# Designing a minibinder against a BetR N-terminal domain

A surface that mixes nonpolar side chains with acidic ones and exposed backbone poses a chemical trade-off. Covering the greasy groups is favorable, but it can strip water from polar neighbors that then need new partners. That is the problem on the transcription regulator BetR N-terminal domain-containing protein from Nocardioidaceae, whose sequence here may be just one domain. None of these binders has been made or assayed; all structures and binding effects are predictions.

Target: MLVGMNTFHAAAEAVAGEVRAEMARQRKTQAELATILGTTTATAGRRLDGSVPFDVVELCMVAGWLGTSPDRFTATLPTVAAS

Starting binder, 77 residues: KKKISEEEYFEAYKEIDKLFEEKLPEIDEDDEELIEALTQIASYFKPLILSAYENGRDDEALDTVIKMAKKIFGEED

A model of the two together, with the target as the first chain:
């Protein structure tokens, strides 16, 4: 049980890290992310720091905004699994 | 767009369990780090399915979650 919760948060943080990295590459801001998600800058921040995981629809919206697919953000999970 | 039905939710949840269970025999049971990582991945996708159902998302959301899971569990082409 506790292992499952820790595992989920680690995955959520890895996905958030990929989103942050891509936003940095494209010089996108947290405020712009909040606009795309239809939420506040504070709520967008909690997604980006991994404390609240992106839901699947939010990932699709982010991917469309950044010109990629949601699979890009989860592709690093196999790397974590292989480490 | 059609909202996810209860049946679609259960089928998607079972699909994640199936992918995880099919992957486990392919790995060395002594490789604890890999087993934990696969558990992490399964633990990530099941809450996404539940959230999509509870939030009234459409079946496209489920397709996306399953597609992502298949890529990670090695069922992708």
């Amino acid at each position: 049980m506790l292992v499952g919760m820790n595992t989920f948060h680690a995955a959520a943080e890895a996905v958030a890290g990929e989103v942050r990295a891509e936003m940095a590459r494209q010089r996108k801001t947290q405020a712009e992310l909040a606009t795309i998600l239809g939420t506040t800058t504070a709520t967008a921040g909690r997604r980006l720091d991994g404390s609240v995981p992106f839901d699947v629809v939010e990932l699709c919206m982010v991917a469309g905004w950044l010109g990629t697919s949601p699979d890009r953000f989860t592709a690093t999970l196999p790397t974590v699994a292989a480490s | 767009k059609k909202k996810i039905s209860e049946e679609e939710y259960f089928e998607a949840y079972k699909e994640i369990d199936k992918l995880f269970e099919e992957k486990l025999p392919e790995i060395d049971e002594d490789d604890e780090e890999l087993i934990e990582a696969l558990t992490q991945i399964a633990s990530y996708f099941k809450p996404l399915i539940l959230s999509a159902y509870e939030n009234g998302r459409d079946d496209e959301a489920l397709d996306t979650v399953i597609k992502m899971a298949k890529k990670i569990f090695g069922e992708e082409d």

The starting binder has no reliable placement on the target. Each mutant is compared with the parent sequence, meaning the best design up to that point.

## E36→D/K71→I

This mutant shortens an acid in the binder's second helix and replaces a lysine in its third with a branched hydrocarbon. Neither original residue has assignable contacts. The calculation disfavors the pair. Placement remains uncertain, so no contact explains why.

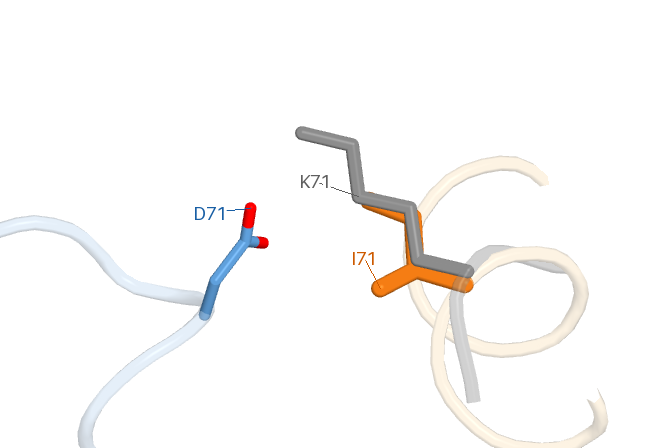
K71→I near target D71 in superimposed models, with the old side chain gray, the new one orange and target residues blue. Dashes in these pictures mark polar contacts in a single prediction; the description keeps to bonds found in a majority of the models.

## T64→M

Binder T64, in the third helix and without known partners, becomes a longer, flexible methionine. The mutant is inferior by the score. It too lacks a dependable pose from which to read a cause.

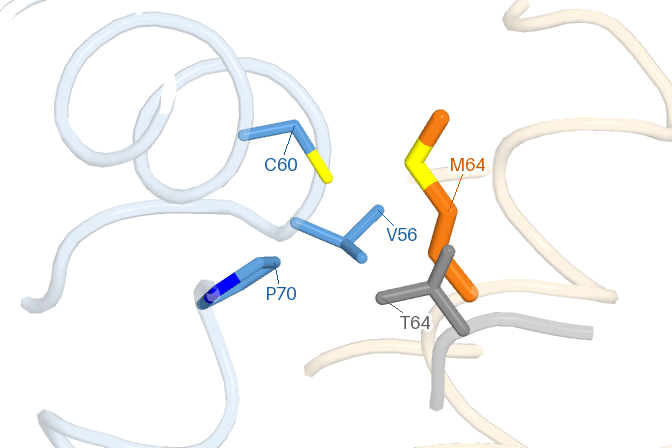
T64→M with target V56, C60 and P70.

## L48→F

An aromatic ring replaces binder L48 in the second helix, whose contacts are still undefined. The substitution is disfavored by the calculation. With neither version docked convincingly, the reason stays open.

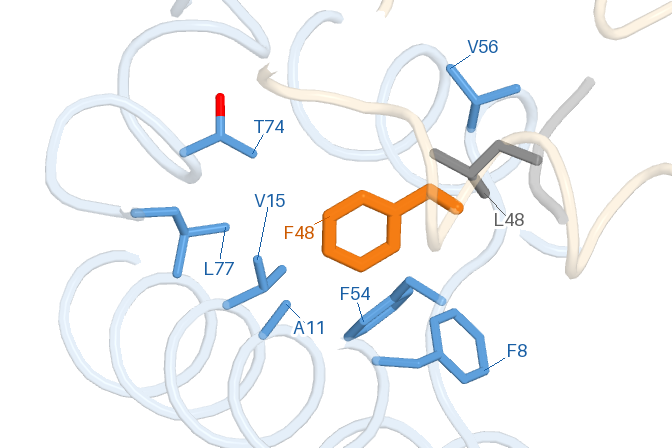
L48→F among target residues including F8, F54 and V56.

## K71→E

Here binder K71, with no established partner, has its charge reversed. By the score, the result is inferior. The lysine may be useful, but the uncertain pose cannot show how.

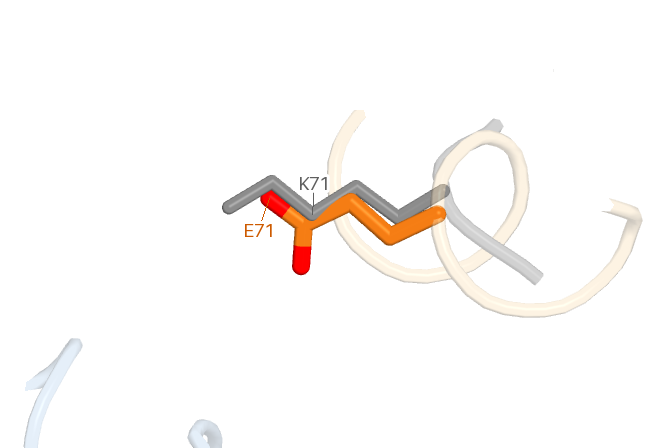
K71→E in superimposed models, with no target residue near enough to draw.

## A52→W/A61→F

Alanines in the binder's second and third helices, neither with defined contacts, become large aromatics. The calculation disfavors this mutant. The added bulk yields no settled pose, and the two effects cannot be separated.

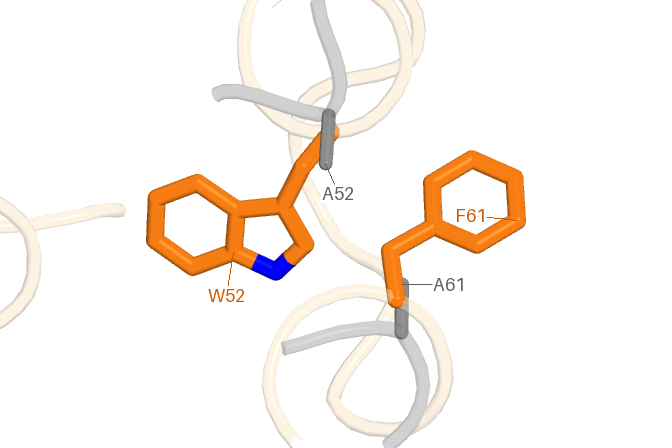
A52→W/A61→F in superimposed models, with no target residue in range.

## R57→K/A61→V

Binder R57, in the loop between the second and third helices, keeps its charge as lysine, while A61 grows to valine. Neither has known partners. The combination scores as inferior, again without a trustworthy pose to explain it.

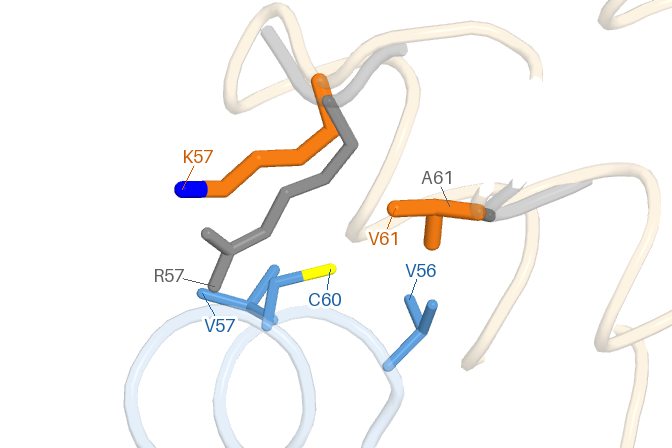
R57→K/A61→V in superimposed models, with target V56, V57 and C60.

## R57→Y

The same loop arginine, still without assignable contacts, becomes tyrosine. The calculation favors this substitution, and it enters the parent sequence.

The binder now has a credible pose. Its Y57 lies against target D55, V56 and V57 and hydrogen-bonds to D55. Tyrosine probably suits this spot because its ring can cover the valines while its hydroxyl offers the acid a partner.

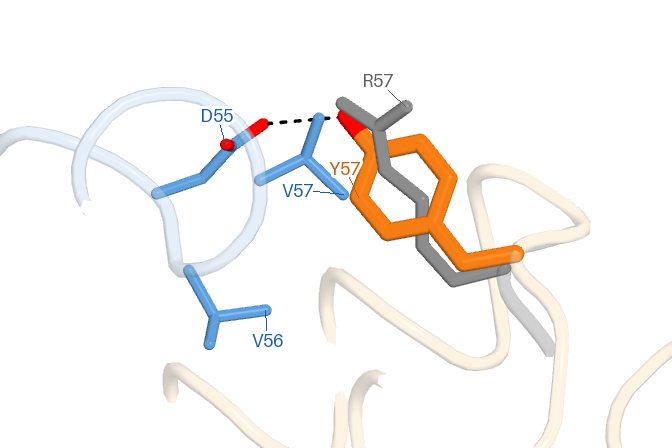
R57→Y with target D55, V56 and V57.

## Q40→N/I41→L

In the binder's second helix, Q40 rests against target T7, and I41 against target L77 and P78. One is shortened and the other rebranched. Conservative as they look, the substitutions are strongly disfavored by the calculation.

The binder loses its defined placement. Reach or shape may matter closely here, though either change could be responsible.

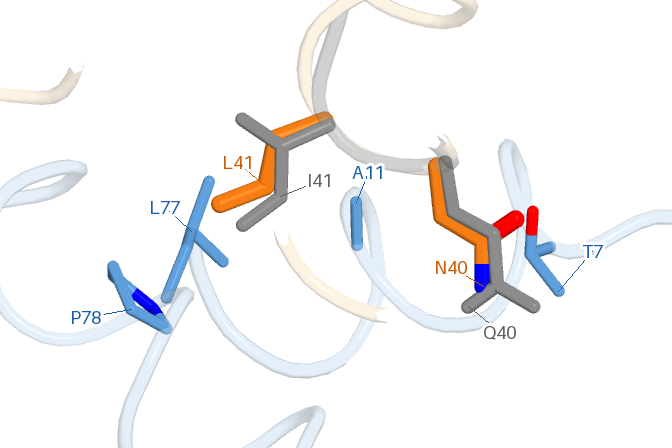
Q40→N/I41→L in superimposed models, with target T7, A11, L77 and P78.

## P47→F/A61→Y

Binder P47 in the second helix contacts target F8, while A61 in the third only grazes target V56. Both become aromatic. The modelled interface improves greatly, and both substitutions are carried forward.

Binder F47 meets target F8 and P53, and Y61 spreads over target V56, V57 and C60. Binder Q40 and Y44 gain hydrogen bonds to the backbone of target A10 and F54, respectively. Meanwhile Y44 leaves target L77, and binder T64 leaves target C60.

Broader nonpolar coverage is a plausible cause, and removing a proline may also steady the helix. Neither substitution can take sole credit. The earlier phenylalanine and valine at position 61 came with other substitutions in an undocked binder, so they are poor comparisons.

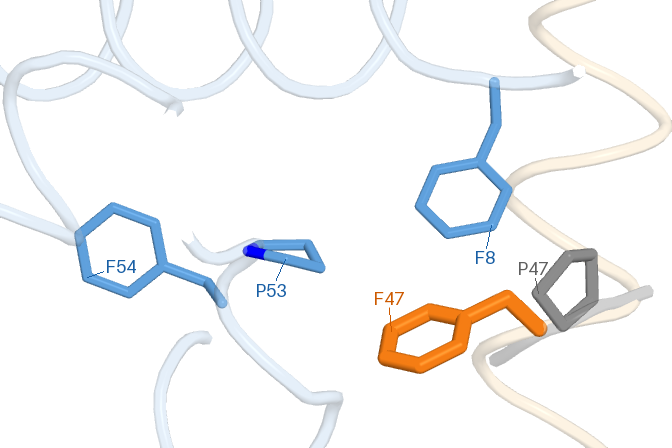
P47→F with target F8, P53 and F54.

## Q40→E/F47→K

Binder Q40 now lies along target T7, F8 and A10, bonding to the backbone of H9 and A10, while binder F47 covers target F8 and P53. Both receive charged replacements. The mutant is far inferior by the score.

No reliable pose survives. Glutamate lacks glutamine's amide donor and lysine lacks the ring, and either charge could be costly to bury.

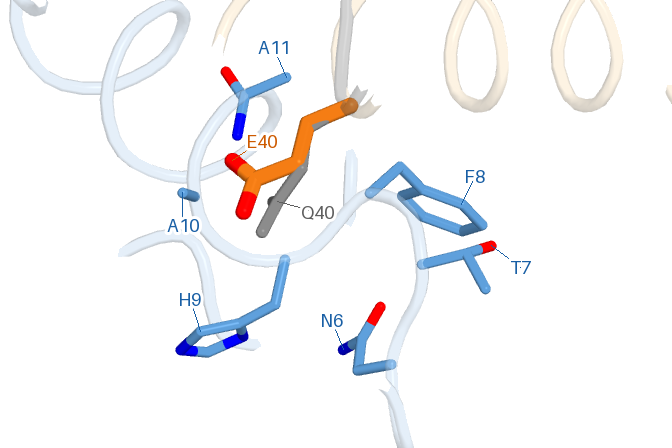
Q40→E in superimposed models, beside target residues N6 through A11.

## N55→K/T64→I

Binder N55, late in the second helix, just brushes target D55, and binder T64 sits against target V56 and P70. They become lysine and isoleucine. This pair is favored by the calculation and joins the parent sequence.

Binder K55 forms a salt bridge with target D55, and I64 contacts target C60 instead. Charge pairing, a better nonpolar fit or both may contribute. Hydrophobicity alone is an unsafe explanation at position 64, since methionine was disfavored there in the starting binder.

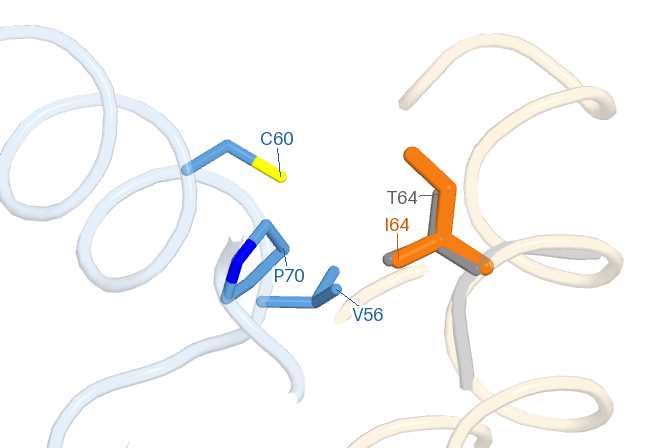
T64→I with target V56, C60 and P70.

## E76→F

Binder E76, in the terminal loop, has no lasting contact with the target and becomes phenylalanine. The calculation is essentially indifferent, so the parent sequence stands. The ring finds no steady partner either, and binder M68 loses contact with target T74.

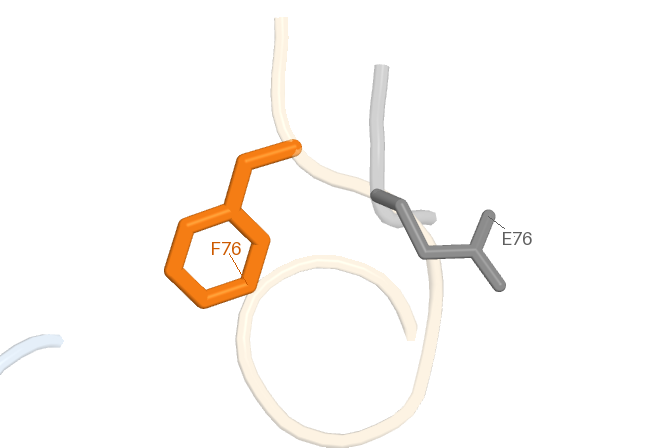
E76→F, with no target residue close enough to show.

## F10→E/L50→K

Binder F10 in the first helix and L50 in the second, neither in steady contact with the target, become charged. The score hardly moves, and the pair is not kept. Both new residues also stay off the interface, which probably explains the tolerance.

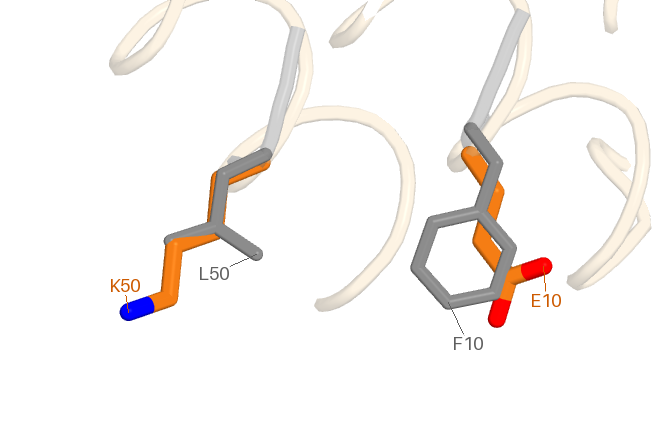
F10→E/L50→K, with no target residue nearby to draw.

## V65→I

Binder V65 in the third helix leans on target V56 and is lengthened by one carbon. The modelled interface is about as good as before, and valine stays.

Isoleucine keeps the same partner. Binder I72 gains contact with target L77, while binder Y44 loses its bond to the target F54 backbone, changes that may offset each other.

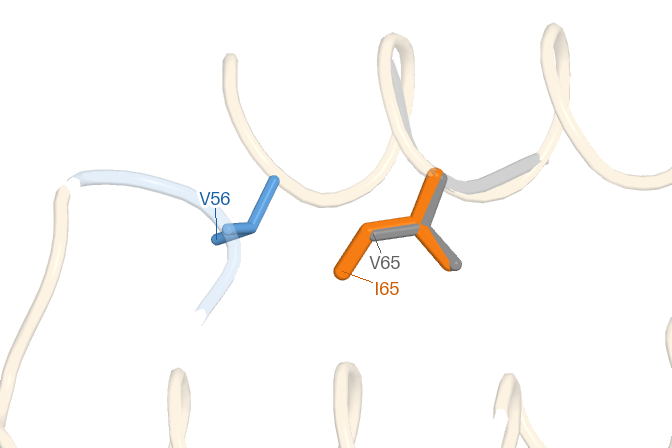
V65→I with target V56.

## I72→A

Binder I72, near the end of the third helix, contacts target T74 and P78 and is trimmed to alanine. The mutant is roughly level by the score and is not adopted.

Alanine only skims target T74, A75 and P78. Binder A37 loses target A82, and binder Y44 again loses its backbone bond. These contacts appear individually less important than the structure suggests.

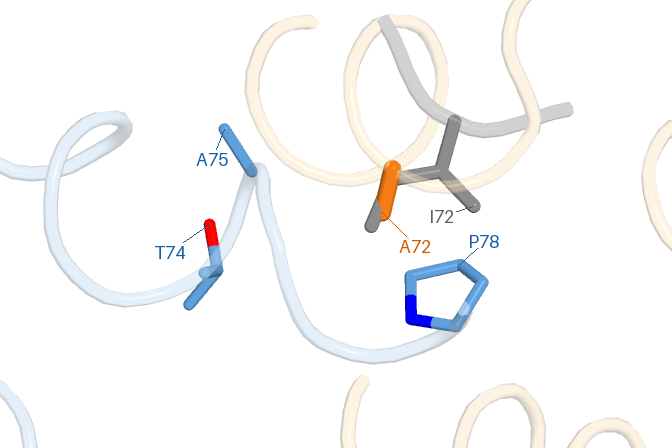
I72→A with target T74, A75 and P78.

## T39→I/E75→K

Binder T39 in the second helix and E75 in the terminal loop, both lacking steady partners, become isoleucine and lysine. The calculation shows no real preference, leaving the parent sequence unchanged.

I39 grazes target T7, K75 remains unengaged, and binder Q40 gains a hydrogen bond to the target T7 backbone. These additions seem too marginal to matter.

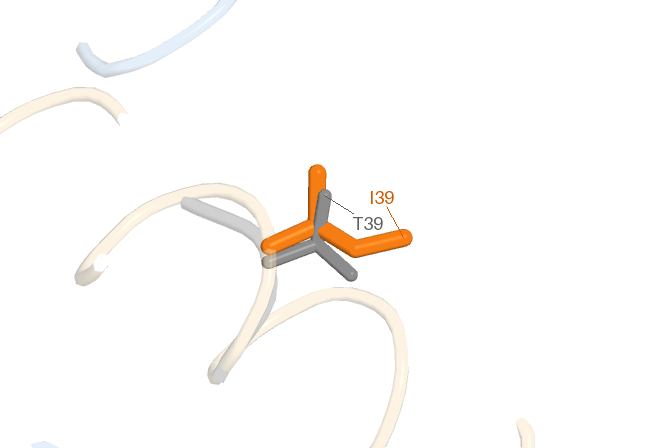
T39→I, with no target residue within drawing range.

## E75→K/E76→F

The two terminal-loop substitutions are now combined, replacing binder glutamates that hold no persistent contacts. The result is about equal by the score, and neither is retained.

F76 reaches target P78 this time, while K75 stays free. Binder F45 loses target T74 and binder M68 loses target D71, so the new contact may merely replace others.

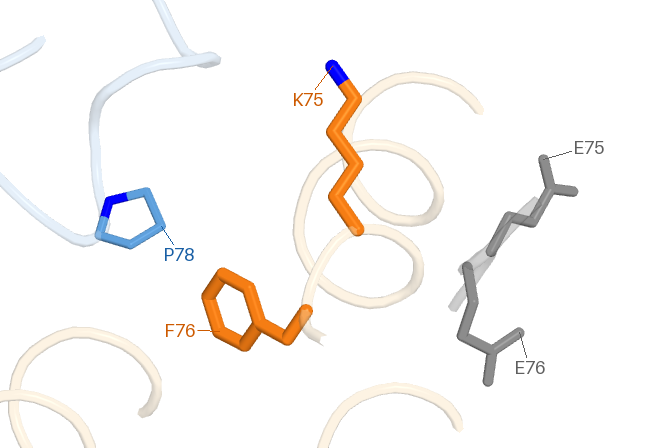
E75→K/E76→F in superimposed models, with target P78.

## I41→Q/K71→L

Binder I41 nestles against target L77 and P78, and binder K71 forms a salt bridge with target D71. The first becomes polar and the second nonpolar. The modelled interface deteriorates sharply.

Q41 hydrogen-bonds to the target T74 backbone but gives up the nonpolar contacts. L71 still touches target D71 but cannot pair with its charge. Binder A37 also loses target A81 and A82, and binder S43 loses target T7. Both substitutions look chemically mismatched, though their costs cannot be separated.

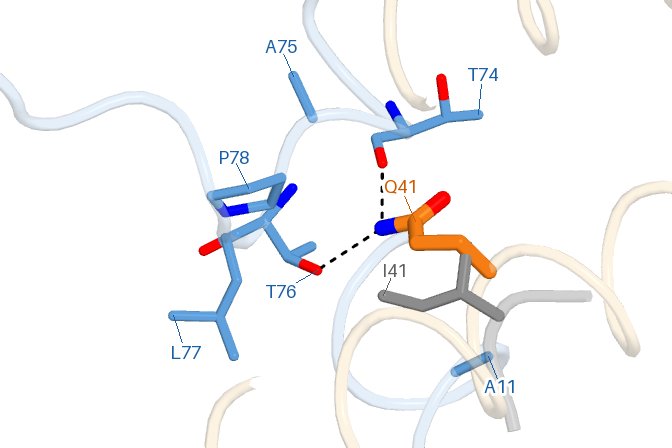
I41→Q with target A11 and T74 through P78.

## The resulting design

The best design carries P47→F/N55→K/R57→Y/A61→Y/T64→I. It is far superior to the start by the score, and its predicted interface is confident.

Final binder: KKKISEEEYFEAYKEIDKLFEEKLPEIDEDDEELIEALTQIASYFKFLILSAYEKGYDDEYLDIVIKMAKKIFGEED

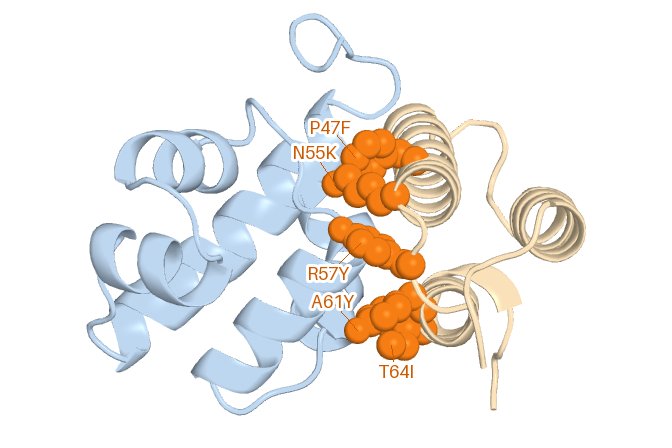
The whole complex, with the target pale blue, the binder pale orange and side chains that differ from the start as orange spheres.

## What this target wants

The predictions favor nonpolar coverage from the binder's second and third helices, with polar partners for the target's acids and backbone. The clearest single result is tyrosine at binder position 57, facing target D55, V56 and V57. Evidence from paired substitutions supports aromatics at binder 47, over target F8 and P53, and at 61, over target V56, V57 and C60. It also supports isoleucine at 64 beside target C60 and lysines at 55 and 71 opposite target D55 and D71.

The calculations favor keeping binder Q40 beside the target H9 and A10 backbone, and I41 against target L77 and P78. Every mutant altering either is much worse, although each carries two substitutions. Binder Y44, F45, L48 and M68 also line the modelled interface, but only L48 is varied, and only before a pose emerges.

The changes to avoid, by these predictions, are charges at binder 40 and 47, a polar or reshaped side chain at 41, and loss of the positive charge at 71. Substitutions tried at binder 10, 39, 50, 65, 72, 75 and 76 make little computed difference.